# Editing a minibinder against a bacterial thioesterase domain protein

The target is a thioesterase domain-containing protein from a Nitrospirota bacterium, and the sequence used here may represent just one domain of it.

Target sequence: MKFASASGRWLIEDYNGGPEGLMRSLTQKVVDELPQDALGHVKGFAEFDGGEVYVSSTLIPVEINLSTKGKFKGGAITANMVLVFAELTADIMEQALELGKQKVETGFNCRFIKERKR

The binder was a helical miniprotein of 79 residues.

Starting binder: MKKDKLIERFLEVVKENGFPYDESLVEQLRKWVDESKNKYDLQEKIHKYIVKQMKSGNFSYIILADIFQLIILLVEEEE

Folding the sequences together gives this model.
Amino acid sequence: MKFASASGRWLIEDYNGGPEGLMRSLTQKVVDELPQDALGHVKGFAEFDGGEVYVSSTLIPVEINLSTKGKFKGGAITANMVLVFAELTADIMEQALELGKQKVETGFNCRFIKERKR
Amino acid sequence: MKKDKLIERFLEVVKENGFPYDESLVEQLRKWVDESKNKYDLQEKIHKYIVKQMKSGNFSYIILADIFQLIILLVEEEE
Repeated sequence: MKFASASGRWLIEDYNGGPEGLMRSLTQKVVDELPQDALGHVKGFAEFDGGEVYVSSTLIPVEINLSTKGKFKGGAITANMVLVFAELTADIMEQALELGKQKVETGFNCRFIKERKR
Repeated sequence: MKKDKLIERFLEVVKENGFPYDESLVEQLRKWVDESKNKYDLQEKIHKYIVKQMKSGNFSYIILADIFQLIILLVEEEE
């Protein structure tokens, strides 16, 4: 069975909401750009001063689950996301990630500033 | 849960897909498989590991551990 992956890490600027809403929206927009019958995960993680949000979603069925620690009181949010799917190409997942990101930026009038991380 | 099959299948997938082999991660996976009472206990250990790696931004380990989670489901379905 063939697996591929895509990932990204960003600093989030000008977003007026909380990290839970951010990560739920990003995950949903990425999932919307993937084939409906794909086997795999979309996983995300956001950090903020005093806490964190973990998100995970599948596609069969689409089920977005969040887990939050700490309380957001404003400030910088960093986010990362990893996609791992069977029988999809890296190009498809990279496109889904980029398109999902762009839709969140447009929808919330915010910016995702790319960070490189190992 | 067929513990021997999980590790064997993971190693096959890692090799087939050209993912970097990491002996210490494989040894950790073997340990978690041996220690776990059932698939839910195993999944919880792997989930905690994934969250830790996501904090550190270690995408390679997140990807490998997530593949192992998917293999648990695939091996169960083969039964």

The site lies mostly on the target's β-strands, where Phe3, Phe45, Tyr54, Val82 and Val84 mingle with polar residues such as Ser7, His41 and Lys43. Met1, Lys2 and Leu39 sit in adjoining loops. The binder met this surface mainly with helices 1, 3 and 4.

A script chose the edits, applying each trial to the running best. The structures and binding effects described here, however plausible, are only predictions, with no measurements behind them.

## Trial 1: S56A

Binder Ser56, in helix 3, had no stable contact with the target. Once evaluated, the S56A binder was predicted to bind about as strongly as the running best. Alanine made no contact either, so the lost hydroxyl probably had no role in binding. The starting design stayed.

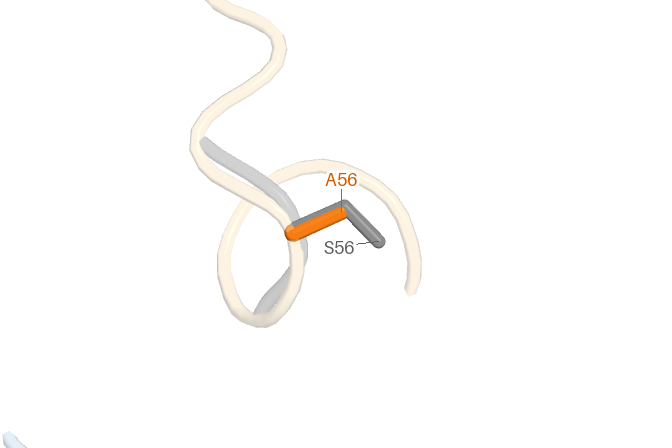
S56A, with the old side chain in gray and the new in orange; target residues, blue in these close-ups, are too distant to appear here. These views use one predicted model apiece and draw its polar contacts as dashes; some don't hold up in repeat predictions, and the text doesn't count them.

## Trial 2: M54Y

Binder Met54, in helix 3, lay against the target's Lys43, Gly44, Phe45 and Tyr54, with a backbone hydrogen bond to Asn80. In comparison to the running best, M54Y showed a large loss of predicted affinity and was dropped. No reliable bound arrangement emerged. A rigid ring may not fit where flexible methionine did.

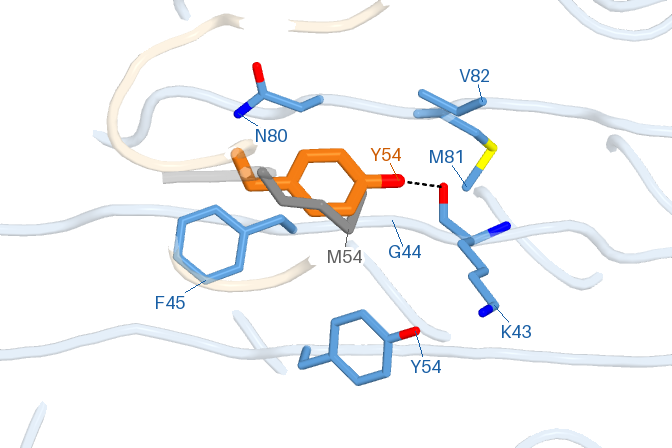
M54Y near target Lys43, Gly44, Phe45, Tyr54 and Asn80.

## Trial 3: H47D

Binder His47, also in helix 3, rested against target Tyr54. Predicted binding strength for H47D was higher, making it the running best.

Aspartate kept that contact, added a hydrogen bond to Tyr54 and formed a salt bridge with target Lys43. A carboxylate suits a hydroxyl and a positive charge lying side by side. That probably outweighed the losses elsewhere: binder Asn17 and Phe19 no longer packed against target Phe3, and Met54's bond to Asn80 disappeared.

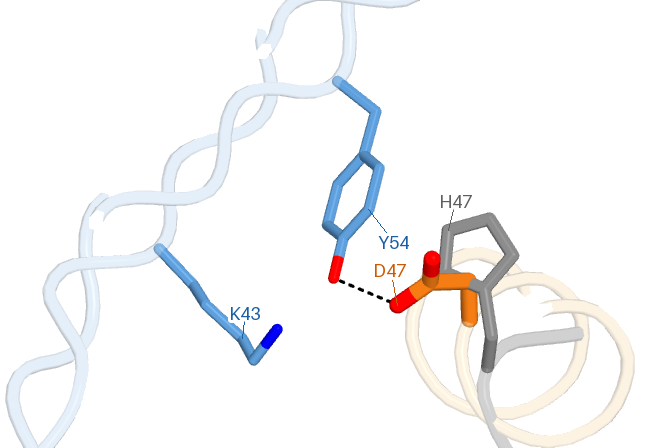
H47D with target Lys43 and Tyr54.

## Trial 4: E16K + Q69P

Binder Glu16, in helix 1, touched and hydrogen-bonded to target Met1 and Lys2, while Gln69, in helix 4, hydrogen-bonded to target Lys43. Together, E16K + Q69P were expected to weaken the complex greatly, and they were discarded.

The variant had no dependable placement on the target. Proline may have disrupted helix 4, and the new lysine may have repelled Lys2, but their effects could not be separated.

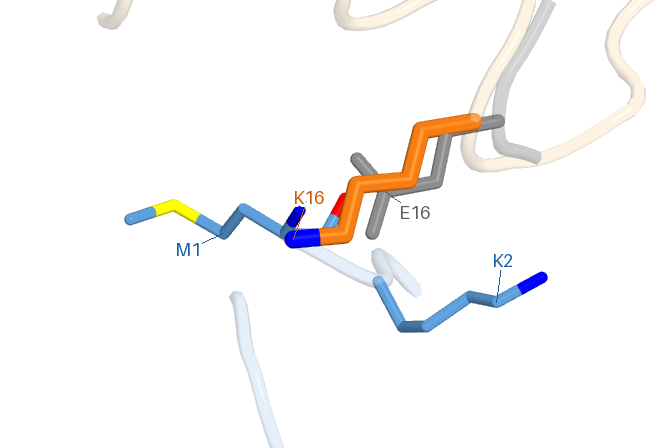
E16K, overlaid on the earlier design's pose, beside target Met1 and Lys2.

## Trial 5: L70F

Binder Leu70, in helix 4, nestled against target Phe3, Gly40 and His41. For L70F, computed binding was lower, so leucine stayed.

Phenylalanine still touched Phe3 but traded Gly40 and His41 for Met1 and Leu39, and binder Leu74 lost its own contact with Leu39. Both side chains are hydrophobic, so the difference was probably one of shape.

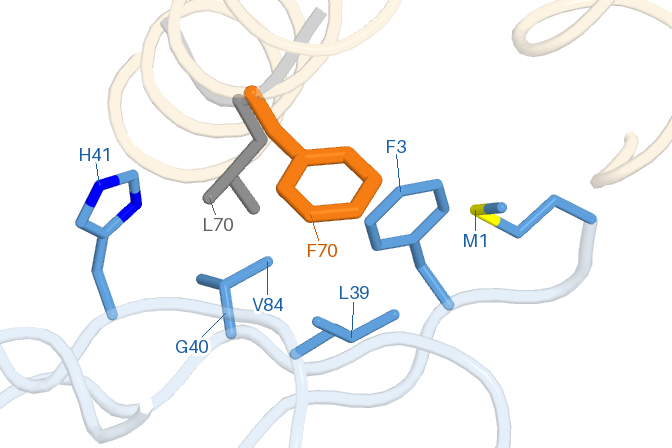
L70F among target Met1, Phe3, Leu39, Gly40 and His41.

## Trial 6: N17E

Binder Asn17, in helix 1, hydrogen-bonded to the backbone of target Met1 and Phe3 and leaned on Lys2. The model suggested that N17E left affinity far lower than before, and it was rejected.

Only the Lys2 contact survived. Binder Glu16 also lost its bond to Met1, although Met54 regained the one to Asn80. An asparagine amide can both donate and accept hydrogen bonds, which suits exposed backbone. The longer, charged glutamate can only accept, a likely reason for the loss.

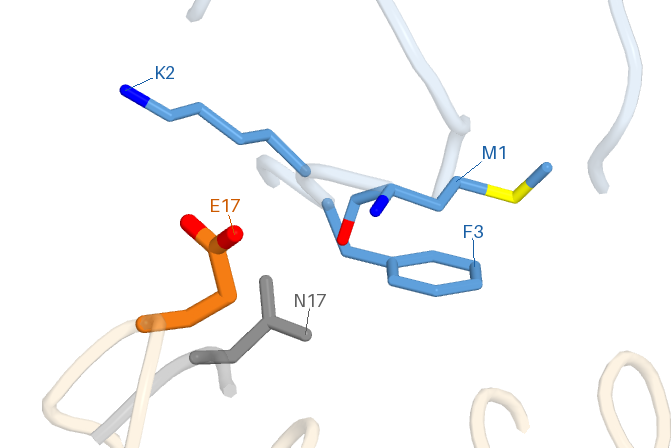
N17E beside target Met1, Lys2 and Phe3.

## Trial 7: F59E

Binder Phe59, in helix 4, covered target Ser7, Asn80 and Val82. On evaluation, F59E was predicted to bind more strongly, and it became the running best.

Glutamate gave up that packing and hydrogen-bonded to Ser7. With target Arg9 and Arg118 nearby, this polar, positively charged corner plausibly suited an acid better than an oily ring.

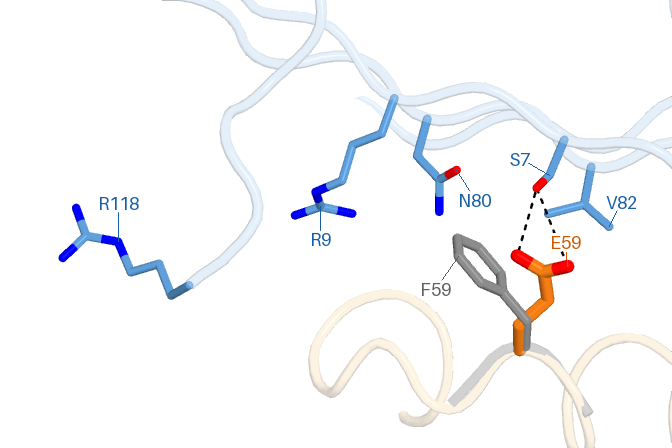
F59E with target Ser7, Arg9, Asn80, Val82 and Arg118.

## Trial 8: D66Y

Binder Asp66, in helix 4, touched target His41, Lys43 and Val84, with a hydrogen bond to the histidine and a salt bridge to the lysine. Compared with the running best, D66Y showed a steep drop in modelled affinity and was not kept.

Tyrosine retained the packing, reached Val82 and bonded to the Lys43 backbone, but lost both original polar links. The extra contact did not compensate, perhaps because so large a ring crowded the middle of the interface.

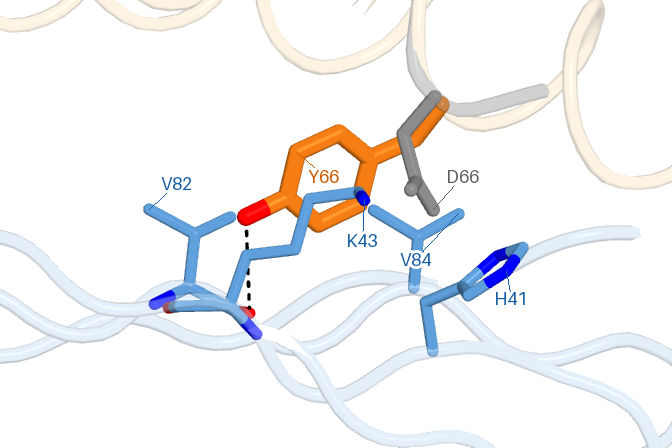
D66Y against target His41, Lys43, Val82 and Val84.

## Trial 9: M54T

Binder Met54 still spanned target Lys43, Gly44, Phe45 and Tyr54. Predicted binding strength for M54T was far below the running best, so methionine remained.

Threonine touched only Phe45, and binder Asp47 and Ile50 stopped packing against target Tyr54. It apparently surrendered methionine's reach without offering anything in return, and its branched shape may also have suited the helix poorly.

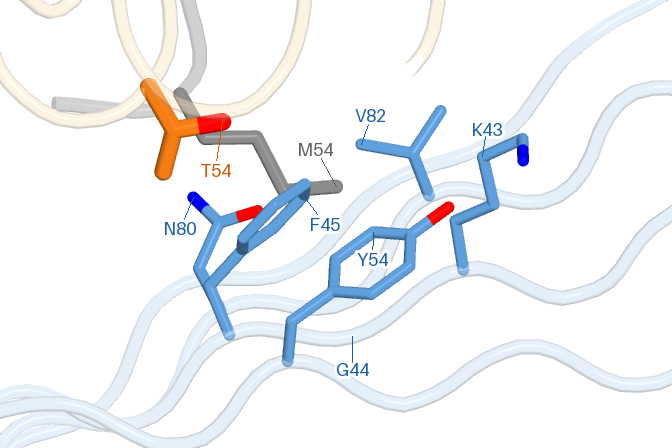
M54T near target Lys43, Gly44, Phe45 and Tyr54.

## Trial 10: E16F + L70E

Binder Glu16 hydrogen-bonded to target Met1 and Lys2, and Leu70 sat against target Phe3, Gly40 and His41. The E16F + L70E pair was expected to weaken the complex and was set aside.

Phe16 touched Met1 and Lys2 without the hydrogen bonds. Glu70 contacted Phe3 and Leu39 but left Gly40 and His41. Placing a charge among hydrophobic residues could have been costly, though neither edit was tested alone.

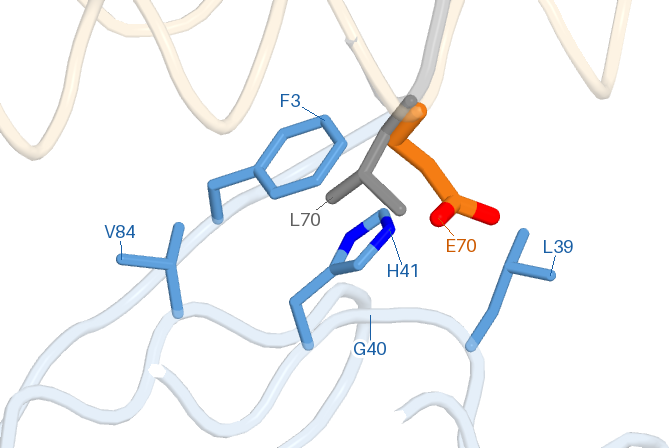
L70E among target Phe3, Leu39, Gly40 and His41.

## Trial 11: E16F + D66T

Binder Glu16, bonded to target Met1 and Lys2, was changed along with Asp66, the partner of target His41 and Lys43. For E16F + D66T, computed binding was higher, and both edits entered the running best.

Phe16 again lay against Met1 and Lys2. Thr66 packed against His41, Lys43 and Val84 without aspartate's hydrogen bond or salt bridge, which were therefore dispensable here. Binder Leu70 gained contact with target Leu39, while Ile50 lost Lys43. A compact, uncharged residue may be easier to bury at 66, and a ring may suit Met1, but neither edit can take sole credit.

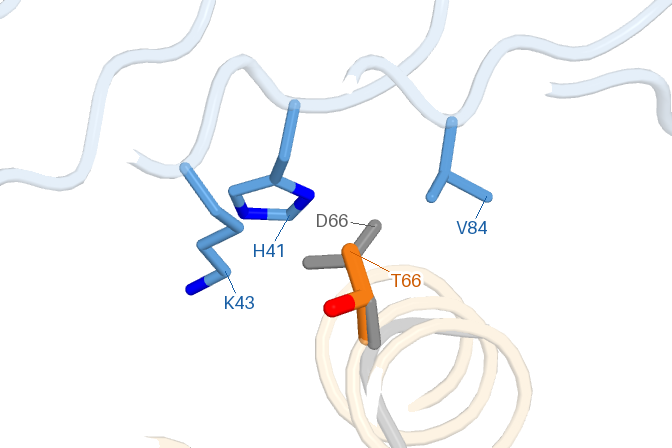
D66T with target His41, Lys43 and Val84.

## Trial 12: N17Y

Binder Asn17 bonded to the backbone of target Met1 and Phe3 while touching Lys2 and Phe3. The model put affinity for N17Y far below the running best, so asparagine stayed.

Tyrosine bonded to the backbone of Met1 and Lys2 instead, losing Phe3. Binder Phe16 came away from Met1 and Lys2, and Ile67 from target Val84. Glutamate had also lost the bond to Phe3, suggesting that asparagine's short amide was particularly well matched to that strand.

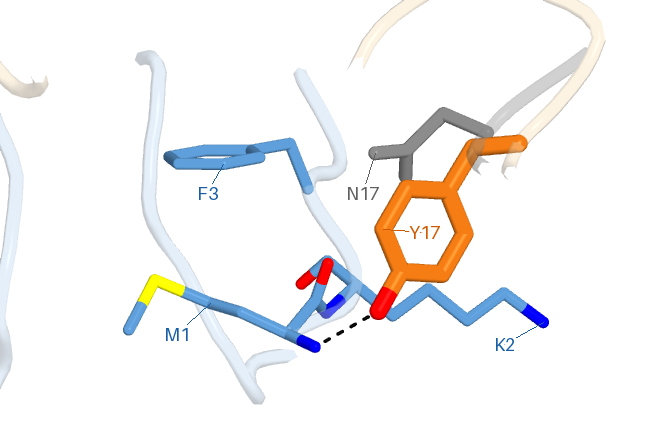
N17Y beside target Met1, Lys2 and Phe3.

## Trial 13: I63V

Binder Ile63, in helix 4, contacted target Ser5 and Val84. When evaluated, I63V was predicted to bind about as strongly as the running best, which stood. Valine reached the same residues, so isoleucine's extra carbon probably contributed little.

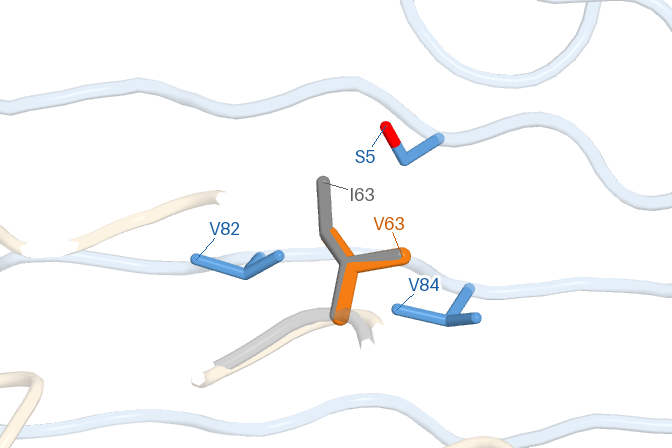
I63V facing target Ser5, Val82 and Val84.

## Trial 14: D41E

Binder Asp41, in helix 3, made no lasting contact with the target. Relative to the running best, D41E showed essentially no change in predicted affinity and was not adopted. Glutamate kept the charge and likewise found no partner.

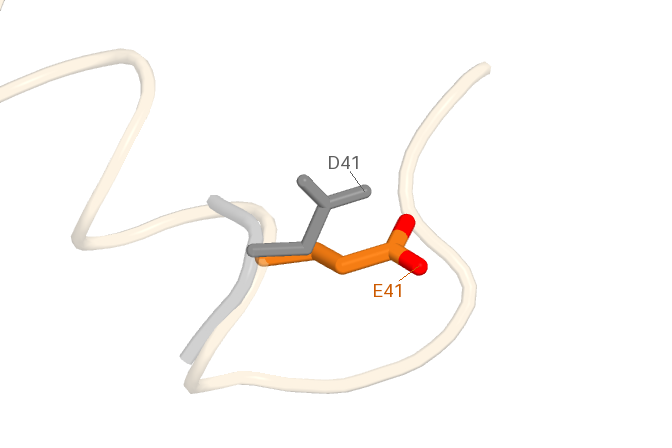
D41E, with no target residue near enough to draw.

## Trial 15: S60R

Binder Ser60, in helix 4, also lacked a steady partner on the target. Modelled binding strength for S60R was about level with the running best, so serine remained. Even arginine's long side chain made no persistent contact, which probably explains the indifference.

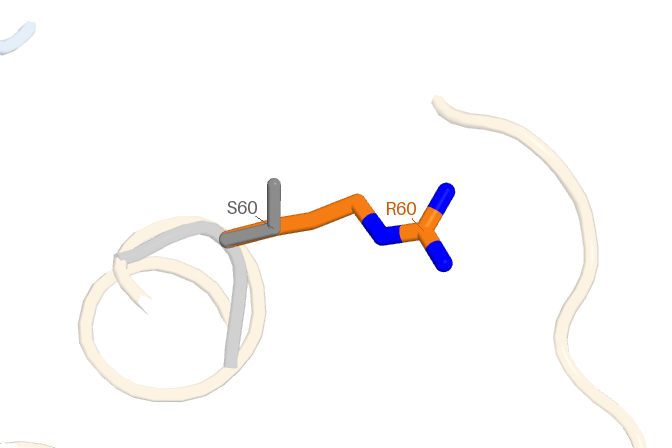
S60R, with no target residue within drawing range.

## Trial 16: M54D

Binder Met54 lay across target Lys43, Gly44, Phe45 and Tyr54. M54D was expected to leave the complex about as stable as before, and it was not carried forward.

Aspartate touched Phe45 and hydrogen-bonded to Asn80, but sat near the like charge of target Glu47. Contact with Phe45 passed from binder Val51 and Lys55 to Ile50 and Ile62, and binder Glu59 reached target Val82. The new bond and repacking may have supplied the compensation that threonine lacked, although the contacts do not fully explain the difference.

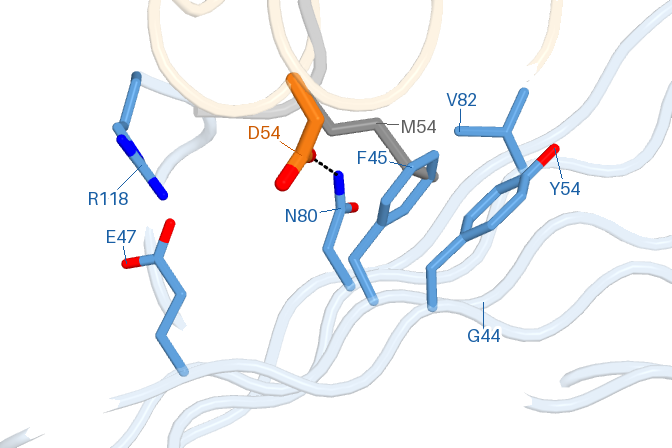
M54D near target Phe45, Glu47, Tyr54 and Asn80.

## Trial 17: I63M

Binder Ile63 still rested on target Ser5 and Val84. For I63M, computed binding held roughly steady, and isoleucine stayed. Methionine kept both contacts, while binder Phe19 took over from Asn17 in packing against target Phe3. As with valine, a moderately sized hydrophobic side chain seemed sufficient.

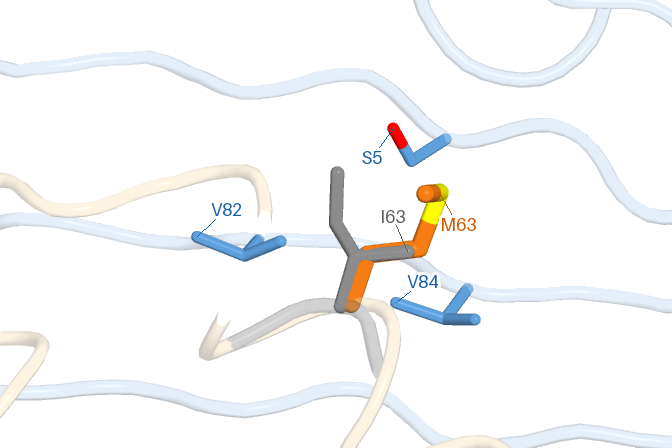
I63M facing target Ser5, Val82 and Val84.

## Trial 18: F16Y

Binder Phe16 lay against target Met1 and Lys2. The model suggested that F16Y left affinity about where it was, so phenylalanine remained. Tyrosine made the same contacts, and its hydroxyl apparently added nothing.

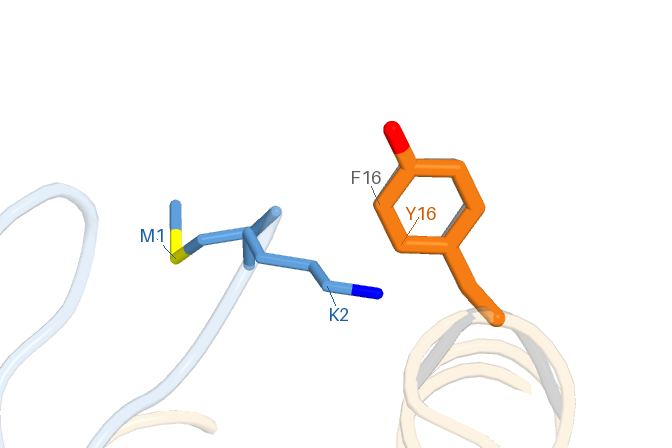
F16Y beside target Met1 and Lys2.

## The resulting design

The overall best came from trial 11 and carried E16F + H47D + F59E + D66T. It was predicted to bind far more strongly than the starting design, with a confidently modelled interface in which binder Glu59 also formed a salt bridge to target Lys117.

Final binder: MKKDKLIERFLEVVKFNGFPYDESLVEQLRKWVDESKNKYDLQEKIDKYIVKQMKSGNESYIILATIFQLIILLVEEEE

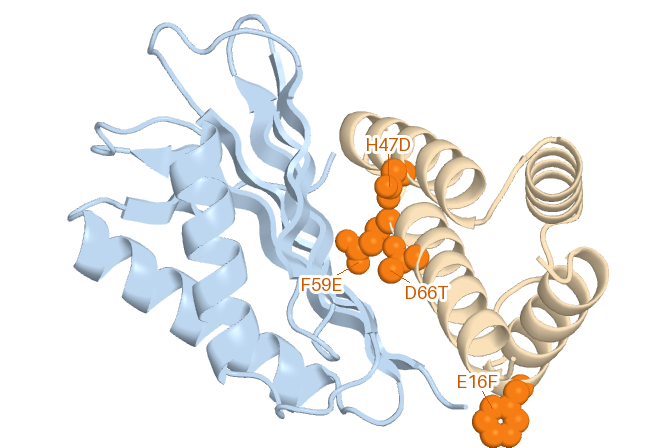
The final complex, with the target in pale blue, the binder in pale orange and side chains that differ from the start as orange spheres.

## What this target wants

The predictions favor precisely placed polar groups on the binder: asparagine at 17 for the backbone of target Met1 and Phe3, aspartate at 47 for Lys43 and Tyr54, and glutamate at 59 for Ser7 and Lys117.

For packing, they favor leucine at 70 against target Phe3, Gly40 and His41, and methionine at 54 across Lys43 to Phe45, although aspartate matched it. Position 63 accepted isoleucine, valine or methionine over Val84. Threonine at 66 and phenylalanine at 16 were favored as a pair, with tyrosine equally acceptable at 16. Binder positions 41, 56 and 60 made no steady contact and tolerated the edits tried.

The predictions argue against tyrosine at 17, 54 or 66, phenylalanine at 70, glutamate at 17 and threonine at 54. Glutamate at 70, lysine at 16 and proline at 69 are also suspect, though each was tested only alongside another edit.